The starting design was a 117-residue nanobody set against a TlpA disulfide reductase family protein from Achromobacter. Residues are numbered sequentially along each chain, without an antibody numbering scheme.

Target sequence: NPPPPPLVLPDLSGREQKLAAWRGNVVIVSFWATWCDPCRDEIPLMSAMAKRHREEGLRLVAVNVGEALGKITTFLAKWPVAGTVLHDRNSTVSKKWDAVGLPANYLVDRGGSIRHWHLGALDWKAANVTSVVTRMLRA

Starting nanobody sequence: QVQLVESGGGLVQAGGSLRLSCAASGITFDDLSMAWYRQDPGKQRALVARISLTGWAMYDDSVKGRFTISRDNAKNTVHLQMNSLKPEDTAVYYCNAVTWLKGNQYWGQGTQVTVSS

Predicted complex (target, then binder):
């Protein structure tokens, strides 16, 4: 299958970040916005999972869809993300990744391939979700 | 009023090919994520292939390498090229559209694909 579309976006400091730089890690790529209540509810769960498996190579990349920087930073002061937050101001990357409804979550393996994706809310504590993540970490 | 109209289904022998088409009207096609789903009797519709607004495609594992989804934004159509067809590909195939971020879904009426041995 073809690789995922390129993900090259600034972080909140304005520095360019590339998904390709996370090769060797399993990456949760999560598209979110401050107006998305299910996104807000998932952030602490995804953050907890990323912290739990950090030494095994799990990383969280949270992509904000189409919002102004001030809105993002105000939101994150209250609901921090344990990972890298990227800014898709014009929604260009979100559209290429087919993140048509938020939250949109993608599990990217160590080689950079999308192995699993889900449009809509996930229960990050559920056994079926945790087992997929642990399998990808041990592959 | 949004309409999705499928065509191109039919009866074909195993190993053969079909090309499904879906014409969209009543909506800005460039803003749509387009997909093909299949439905087996008694089961829920299952994703076969999806194509983003900009042309990036995702496939169910069972059809990778045999099916190709494509879109023609100038003609407001999406296509599914189905090669190397197997009897297990027999199903009703539905065109699906989802609007960017609003998440409204639209469905066609479906087209029957039958693959005989």
């Amino acid at each position: 299958n073809p690789p995922p579309p390129p993900l090259v976006l600034p972080d909140l400091s304005g520095r360019e970040q590339k998904l390709a730089a996370w090769r060797g890690n399993v990456v949760i790529v999560s598209f979110w916005a401050t107006w998305c209540d299910p996104c807000r509810d998932e952030i602490p769960l995804m953050s907890a999972m990323a912290k739990r498996h950090r030494e095994e190579g799990l990383r969280l990349v949270a992509v904000n869809v189409g919002e102004a920087l001030g809105k993002i930073t105000t939101f994150l002061a209250k609901w921090p993300v344990a990972g890298t937050v990227l800014h898709d101001r014009n929604s260009t990357v979100s559209k290429k990744w087919d993140a048509v409804g938020l939250p949109a979550n993608y599990l990217v393996d160590r080689g950079g391939s999308i192995r699993h994706w889900h449009l809509g809310a996930l229960d990050w504590k559920a056994a079926n979700v945790t087992s997929v993540v642990t399998r990808m970490l041990r592959a | 009023q949004v309409q999705l109209v499928e065509s191109g289904g039919g009866l074909v022998q195993a190993g053969g090919s079909l090309r499904l088409s879906c014409a969209a009207s009543g909506i800005t096609f460039d803003d749509l994520s387009m997909a093909w789903y299949r439905q087996d009797p008694g089961k829920q519709r299952a994703l076969v292939a999806r194509i983003s607004l900009t042309g990036w495609a995702m496939y169910d594992d069972s059809v990778k390498g045999r099916f190709t989804i494509s879109r023609d934004n100038a003609k407001n159509t999406v296509h599914l090229q189905m090669n190397s067809l197997k009897p297990e590909d027999t199903a009703v195939y539905y065109c699906n559209a989802v609007t960017w971020l609003k998440g409204n879904q639209y469905w066609g009426q479906g087209t029957q694909v039958t693959v005989s041995s």

All structures and outcomes described here were predicted by a model, and none was measured.

The nanobody sat across the target's segment from Ser94 to Val100. Its CDR1 residue Ser33 hydrogen-bonded to target Asp98 and lay against target Val100. In CDR2, Arg50 formed a salt bridge with the same aspartate, and Ser52 packed beside it. Binder Trp56 rested against target Pro4, Pro5, Trp97 and Ile114 and hydrogen-bonded to the backbone of Pro3. Binder Met58 and the framework residue Leu47 met target Trp117, while framework Lys64 reached target Asn1.

From CDR3, Val98 touched target Val100, and Trp100 covered target Ser94, Lys95, Ala99 and Val100. Binder Leu101 made a backbone hydrogen bond with target Val100 and packed against target Leu102.

Each trial made one nanobody substitution in the parent sequence, meaning the best design up to that point, and was judged against it.

## Trial 1: Tyr59Val

Tyr59Val, in CDR2, left predicted binding about the same and was not kept. The tyrosine had only grazed target Asn1, and the valine grazed Asn1 and Trp117. Binder Lys64 also came near the like-charged target Arg115. With so little contact, the aromatic ring was probably contributing little to the interface.

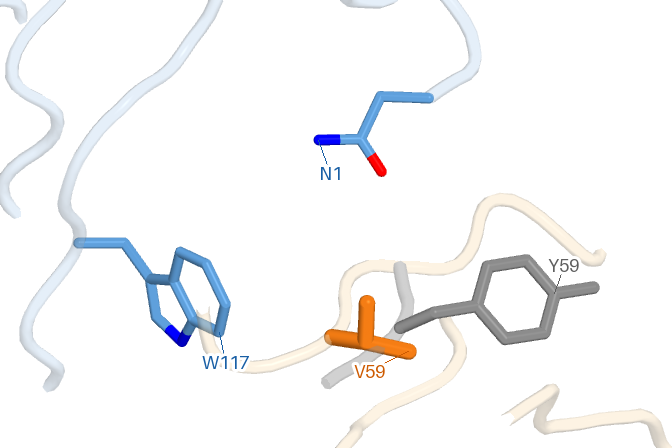
Tyr59Val is shown with target Asn1 and Trp117, with the old side chain gray, the new one orange and target residues blue. The close-ups each come from a single predicted structure, whose polar contacts are dashed; the text goes by what most predictions agree on, which may be fewer bonds.

## Trial 2: Ser52Asn

Ser52Asn, also in CDR2, was predicted to impair binding and was dropped. The serine had packed against target Asp98, but with asparagine the model could not place the nanobody with confidence. Both side chains are polar, so the extra bulk of the amide may have been the difficulty.

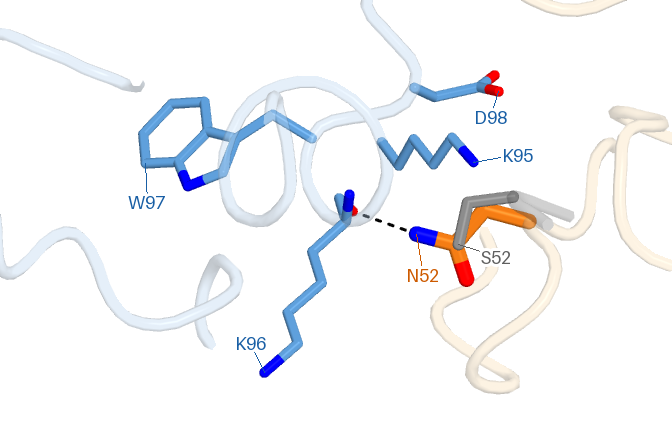
Ser52Asn is shown with target Lys95, Lys96, Trp97 and Asp98.

## Trial 3: Thr54Tyr

With Thr54Tyr in CDR2, the nanobody was predicted to bind about as well as before, and the parent sequence stood. Threonine had barely reached target Lys95 and Lys96, whereas tyrosine packed against both. An aromatic ring can lie along a lysine's hydrocarbon stem, but here the added contact brought no evident benefit.

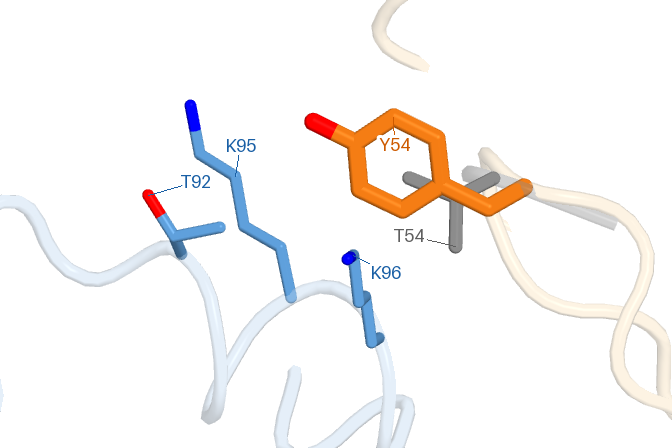
Thr54Tyr is shown with target Thr92, Lys95 and Lys96.

## Trial 4: Lys102Arg

The CDR3 substitution Lys102Arg made no appreciable difference to predicted binding and was set aside. The lysine had brushed target Val100, and the arginine held no lasting contact. Exchanging one positive side chain for another at the margin of the interface apparently mattered little.

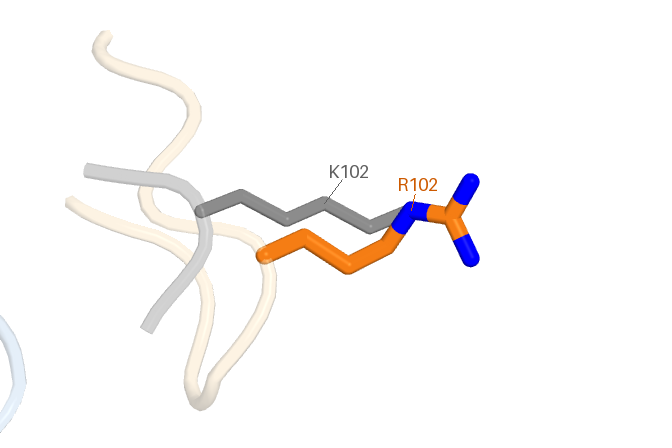
Lys102Arg is shown, with no target residue close enough to be drawn.

## Trial 5: Met58Arg

Met58Arg, in CDR2, made the nanobody more likely to bind, by the model, and entered the parent sequence. Methionine had packed only on target Trp117. Arginine kept that contact and also reached target Asp98, forming a salt bridge. Elsewhere, binder Arg50 lost its own bridge to Asp98, and binder Leu101 gained contact with target Trp35.

The aspartate had therefore changed partners. Arginine plausibly suited position 58 because its long side chain could lie against an aromatic ring while presenting a positive charge to the neighbouring acid.

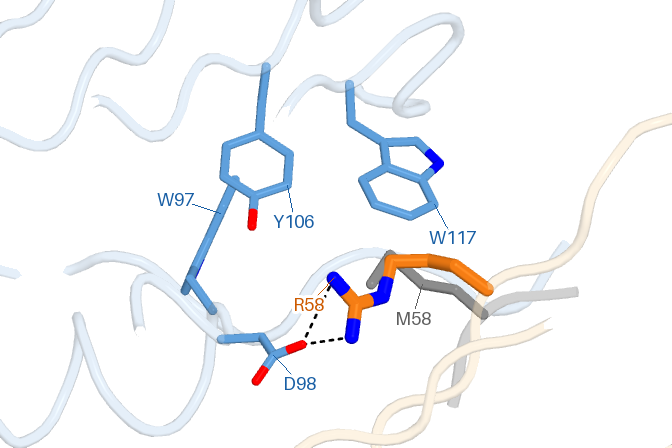
Met58Arg is shown with target Trp97, Asp98, Tyr106 and Trp117.

## Trial 6: Leu101Tyr

Predicted binding was essentially unchanged by Leu101Tyr in CDR3, so leucine stayed. It had packed on target Trp35 and made a backbone hydrogen bond with target Val100. Tyrosine packed on target Trp35 and Val65 and hydrogen-bonded to Trp35, but the backbone bond was lost. The gains and the loss may have cancelled.

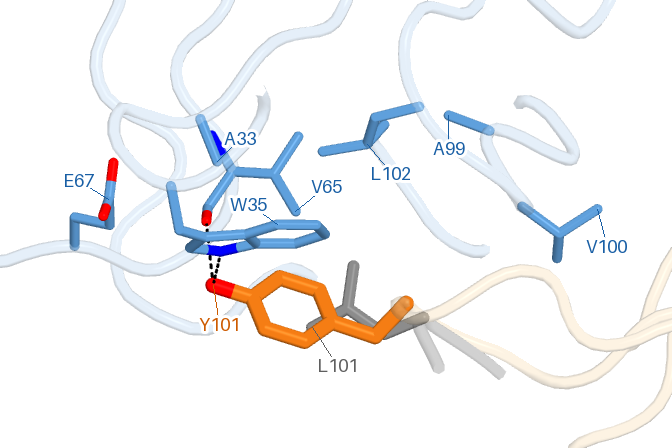
Leu101Tyr is shown with target Trp35, Val65, Val100 and Leu102.

## Trial 7: Leu101Ile

Leu101Ile was predicted to bind neither better nor worse and was not carried forward. Isoleucine kept the contact with target Trp35 and added Val65 and Leu102, while giving up the backbone bond to target Val100. This hydrophobic patch seemed to accept side chains of several shapes without a clear preference.

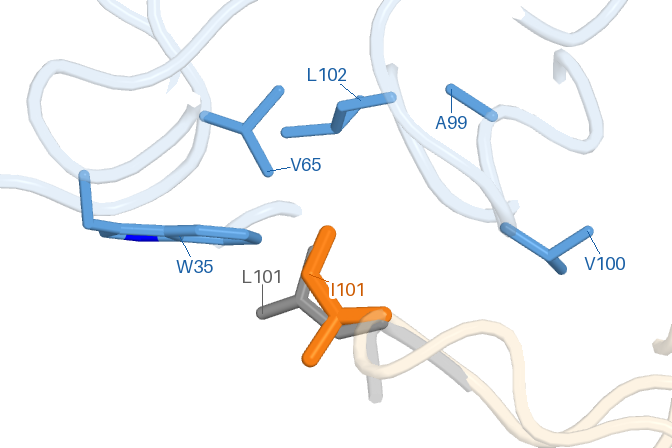
Leu101Ile is shown with target Trp35, Val65, Val100 and Leu102.

## Trial 8: Ser52Tyr

Ser52Tyr made the nanobody far less likely to bind, by the model, and was discarded. In place of serine's close fit against target Asp98, no reliable binding arrangement emerged. Tyrosine is larger than asparagine and had fared worse, which suggested that there was little spare room at this position.

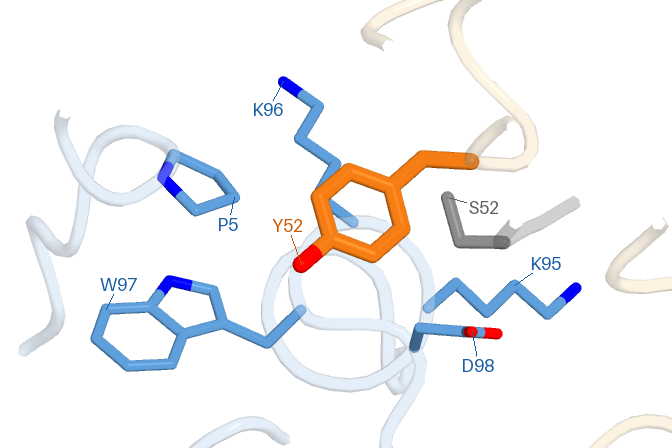
Ser52Tyr is shown with target Pro5, Lys95, Lys96, Trp97 and Asp98.

## Trial 9: Ser33Leu

The nanobody carrying Ser33Leu in CDR1 was predicted to bind far worse, and serine was retained. It had hydrogen-bonded to target Asp98 and packed on target Val100, while the leucine variant yielded no dependable model of the complex. Leucine lacks the hydroxyl and puts hydrophobic bulk beside a charged group. Either change could have been responsible.

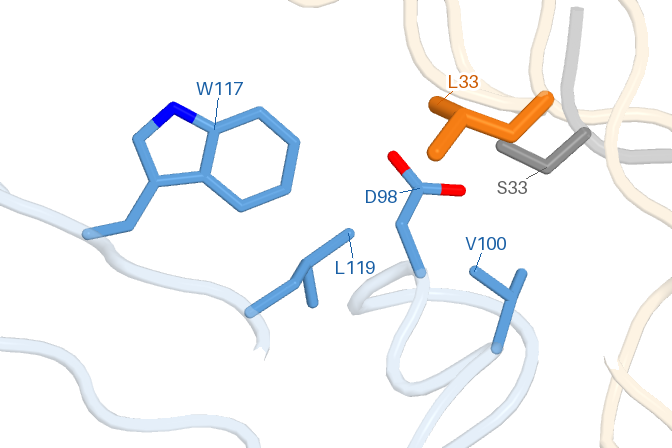
Ser33Leu is shown with target Asp98, Val100, Trp117 and Leu119.

## Trial 10: Thr54Asp

Thr54Asp was predicted to improve binding and joined Met58Arg in the parent sequence. Direct contacts did not explain this. Threonine had grazed target Lys95 and Lys96, aspartate grazed only Lys96, and binder Leu101 lost its packing on target Trp35.

Attraction between the new negative charge and the two lysines was a reasonable inference, since it does not require tight contact. That would also fit the earlier result with uncharged tyrosine, which packed more closely without any predicted gain.

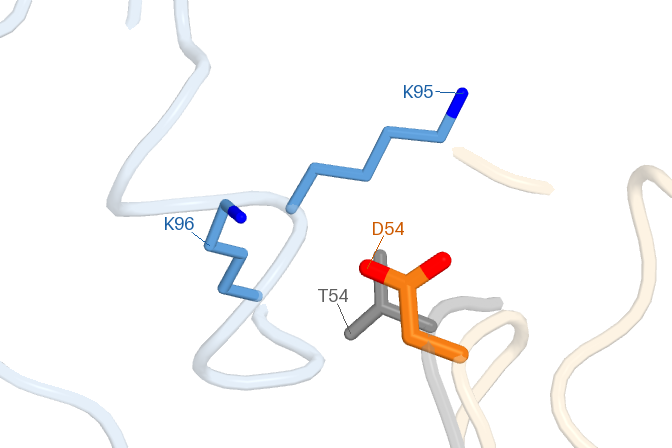
Thr54Asp is shown with target Lys95 and Lys96.

## Trial 11: Thr99Ile

Thr99Ile, in CDR3, had little effect on predicted binding and was not adopted. Neither side chain held a steady contact with the target, so the added hydrophobicity apparently found no partner. Elsewhere, binder Trp56 gained contact with target Asp98, and binder Ser33 ceased to pack on target Val100.

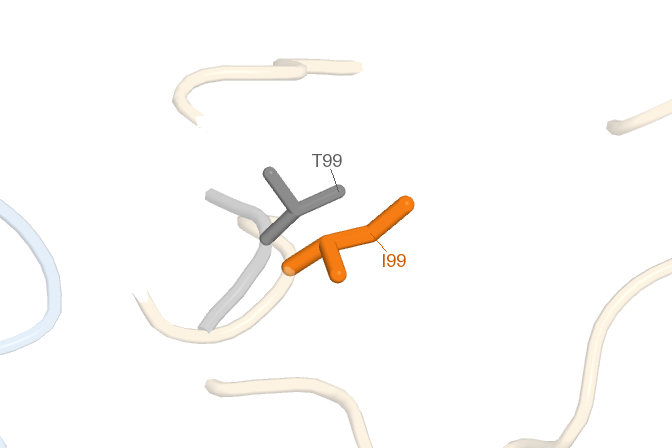
Thr99Ile is shown, with no target residue near enough to be drawn.

## Trial 12: Leu53Tyr

With Leu53Tyr in CDR2, the nanobody was predicted to bind better, and the substitution was added to the parent sequence. Leucine had only skimmed target Lys95 and Asp98. Tyrosine packed against target Lys95 and Lys96 and hydrogen-bonded to Lys96.

Its flat ring and hydroxyl probably suited a surface with both hydrocarbon stems and polar groups. Tyrosine at position 54 had met the same lysines without a hydrogen bond or a predicted gain, so exact placement seemed to matter.

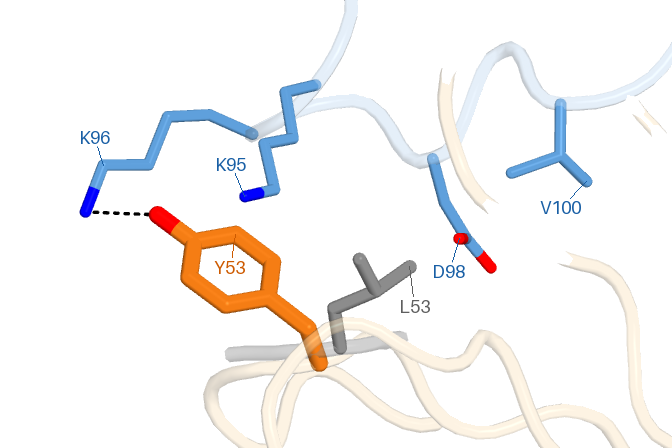
Leu53Tyr is shown with target Lys95, Lys96, Asp98 and Val100.

## Trial 13: Trp100Phe

By the model, Trp100Phe in CDR3 left the nanobody about as likely to bind, and tryptophan remained. Phenylalanine preserved the packing on target Ser94, Lys95, Ala99 and Val100 and added Ser91. A single aromatic ring appeared sufficient to cover this surface.

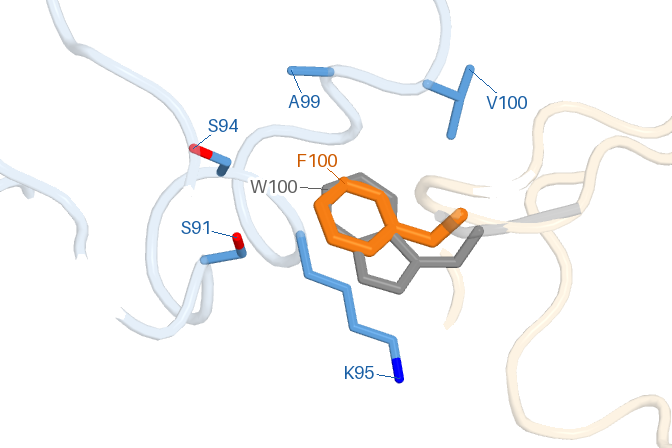
Trp100Phe is shown with target Ser91, Ser94, Lys95, Ala99 and Val100.

## Trial 14: Gly103Asp

Gly103Asp, in CDR3, was neutral for predicted binding and was not kept. Glycine had lightly touched target Val100, and aspartate found no consistent partner. Binder Trp100 gained contact with target Ser91, while binder Leu101 regained its backbone bond to target Val100 and its packing on target Leu102. These adjustments along the loop brought no net benefit.

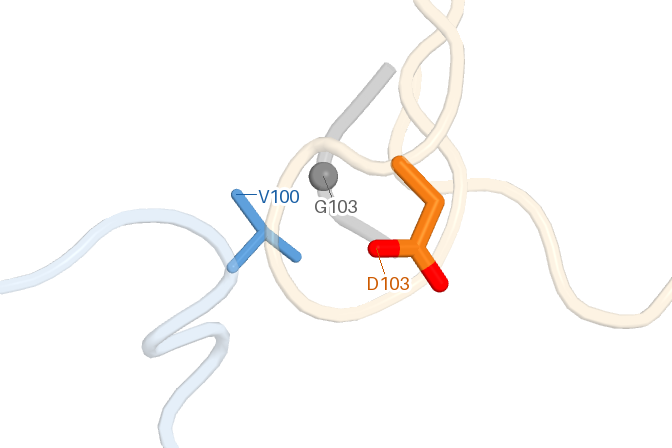
Gly103Asp is shown with target Val100.

## Trial 15: Val98Gly

Val98Gly, in CDR3, was predicted to impair binding and was rejected. Valine had packed on target Val100, which glycine scarcely touched. New contacts from binder Trp100 to target Val65 and Ser91 did not compensate. Removing the side chain probably cost a useful hydrophobic contact and may also have loosened the loop.

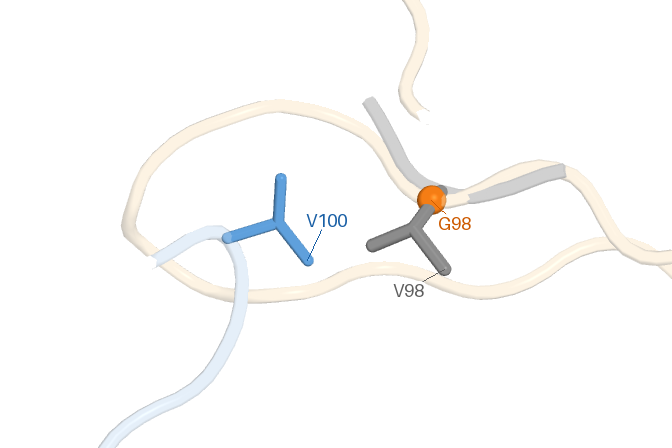
Val98Gly is shown with target Val100.

## Trial 16: Gly103Asn

Predicted binding stayed level with Gly103Asn, and the parent sequence was unchanged. Glycine's faint contact with target Val100 disappeared, although binder Leu101 recovered its backbone bond to that residue. Like aspartate, asparagine made no steady contact, suggesting that this position had little to do with recognition.

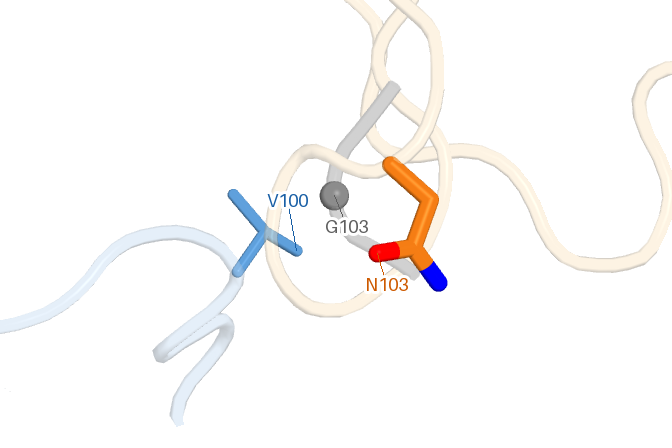
Gly103Asn is shown with target Val100.

## The resulting design

The best design carried Leu53Tyr + Thr54Asp + Met58Arg, all in CDR2. It was predicted to bind far better than the starting nanobody, and its interface was modelled with confidence.

Final nanobody sequence: QVQLVESGGGLVQAGGSLRLSCAASGITFDDLSMAWYRQDPGKQRALVARISYDGWARYDDSVKGRFTISRDNAKNTVHLQMNSLKPEDTAVYYCNAVTWLKGNQYWGQGTQVTVSS

In this complex, binder Asp54 formed a salt bridge with target Lys96, consistent with the attraction inferred earlier, and binder Asp31 formed another with target Lys95. Binder Arg58 remained paired with target Asp98, while Arg50 lay against target Leu119. Binder Trp56 kept its original contacts and also met target Pro2 and Tyr106.

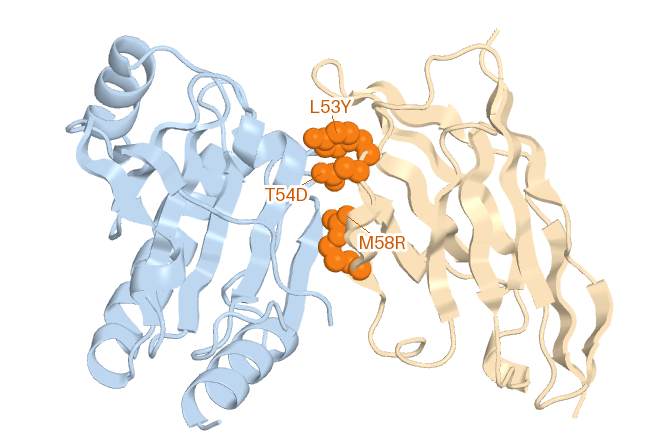
The whole final complex is shown with the target pale blue, the binder pale orange and the side chains that differ from the start as orange spheres.

## What the target favored

The predictions favored a binder organized around target Asp98 and the neighbouring lysine pair. Around the aspartate, they favored small serines at binder positions 33 and 52, the first supplying a hydrogen bond, and an arginine at 58 that also reached target Trp117. Facing target Lys95 and Lys96, they favored an aromatic side chain able to hydrogen-bond at 53 and a negative charge at 54.

Target Val100 was better served by valine than glycine at binder position 98, and either tryptophan or phenylalanine sufficed at binder position 100. Binder Trp56 made broad contact with the target's N-terminal prolines and Trp97, although it was never varied and neither were Asp31, Leu47, Arg50 or Lys64. The substitutions tried at binder positions 59, 99, 101, 102 and 103 made little difference. The predictions argued against enlarging either serine beside target Asp98, and against removing the hydrophobic side chain at binder position 98.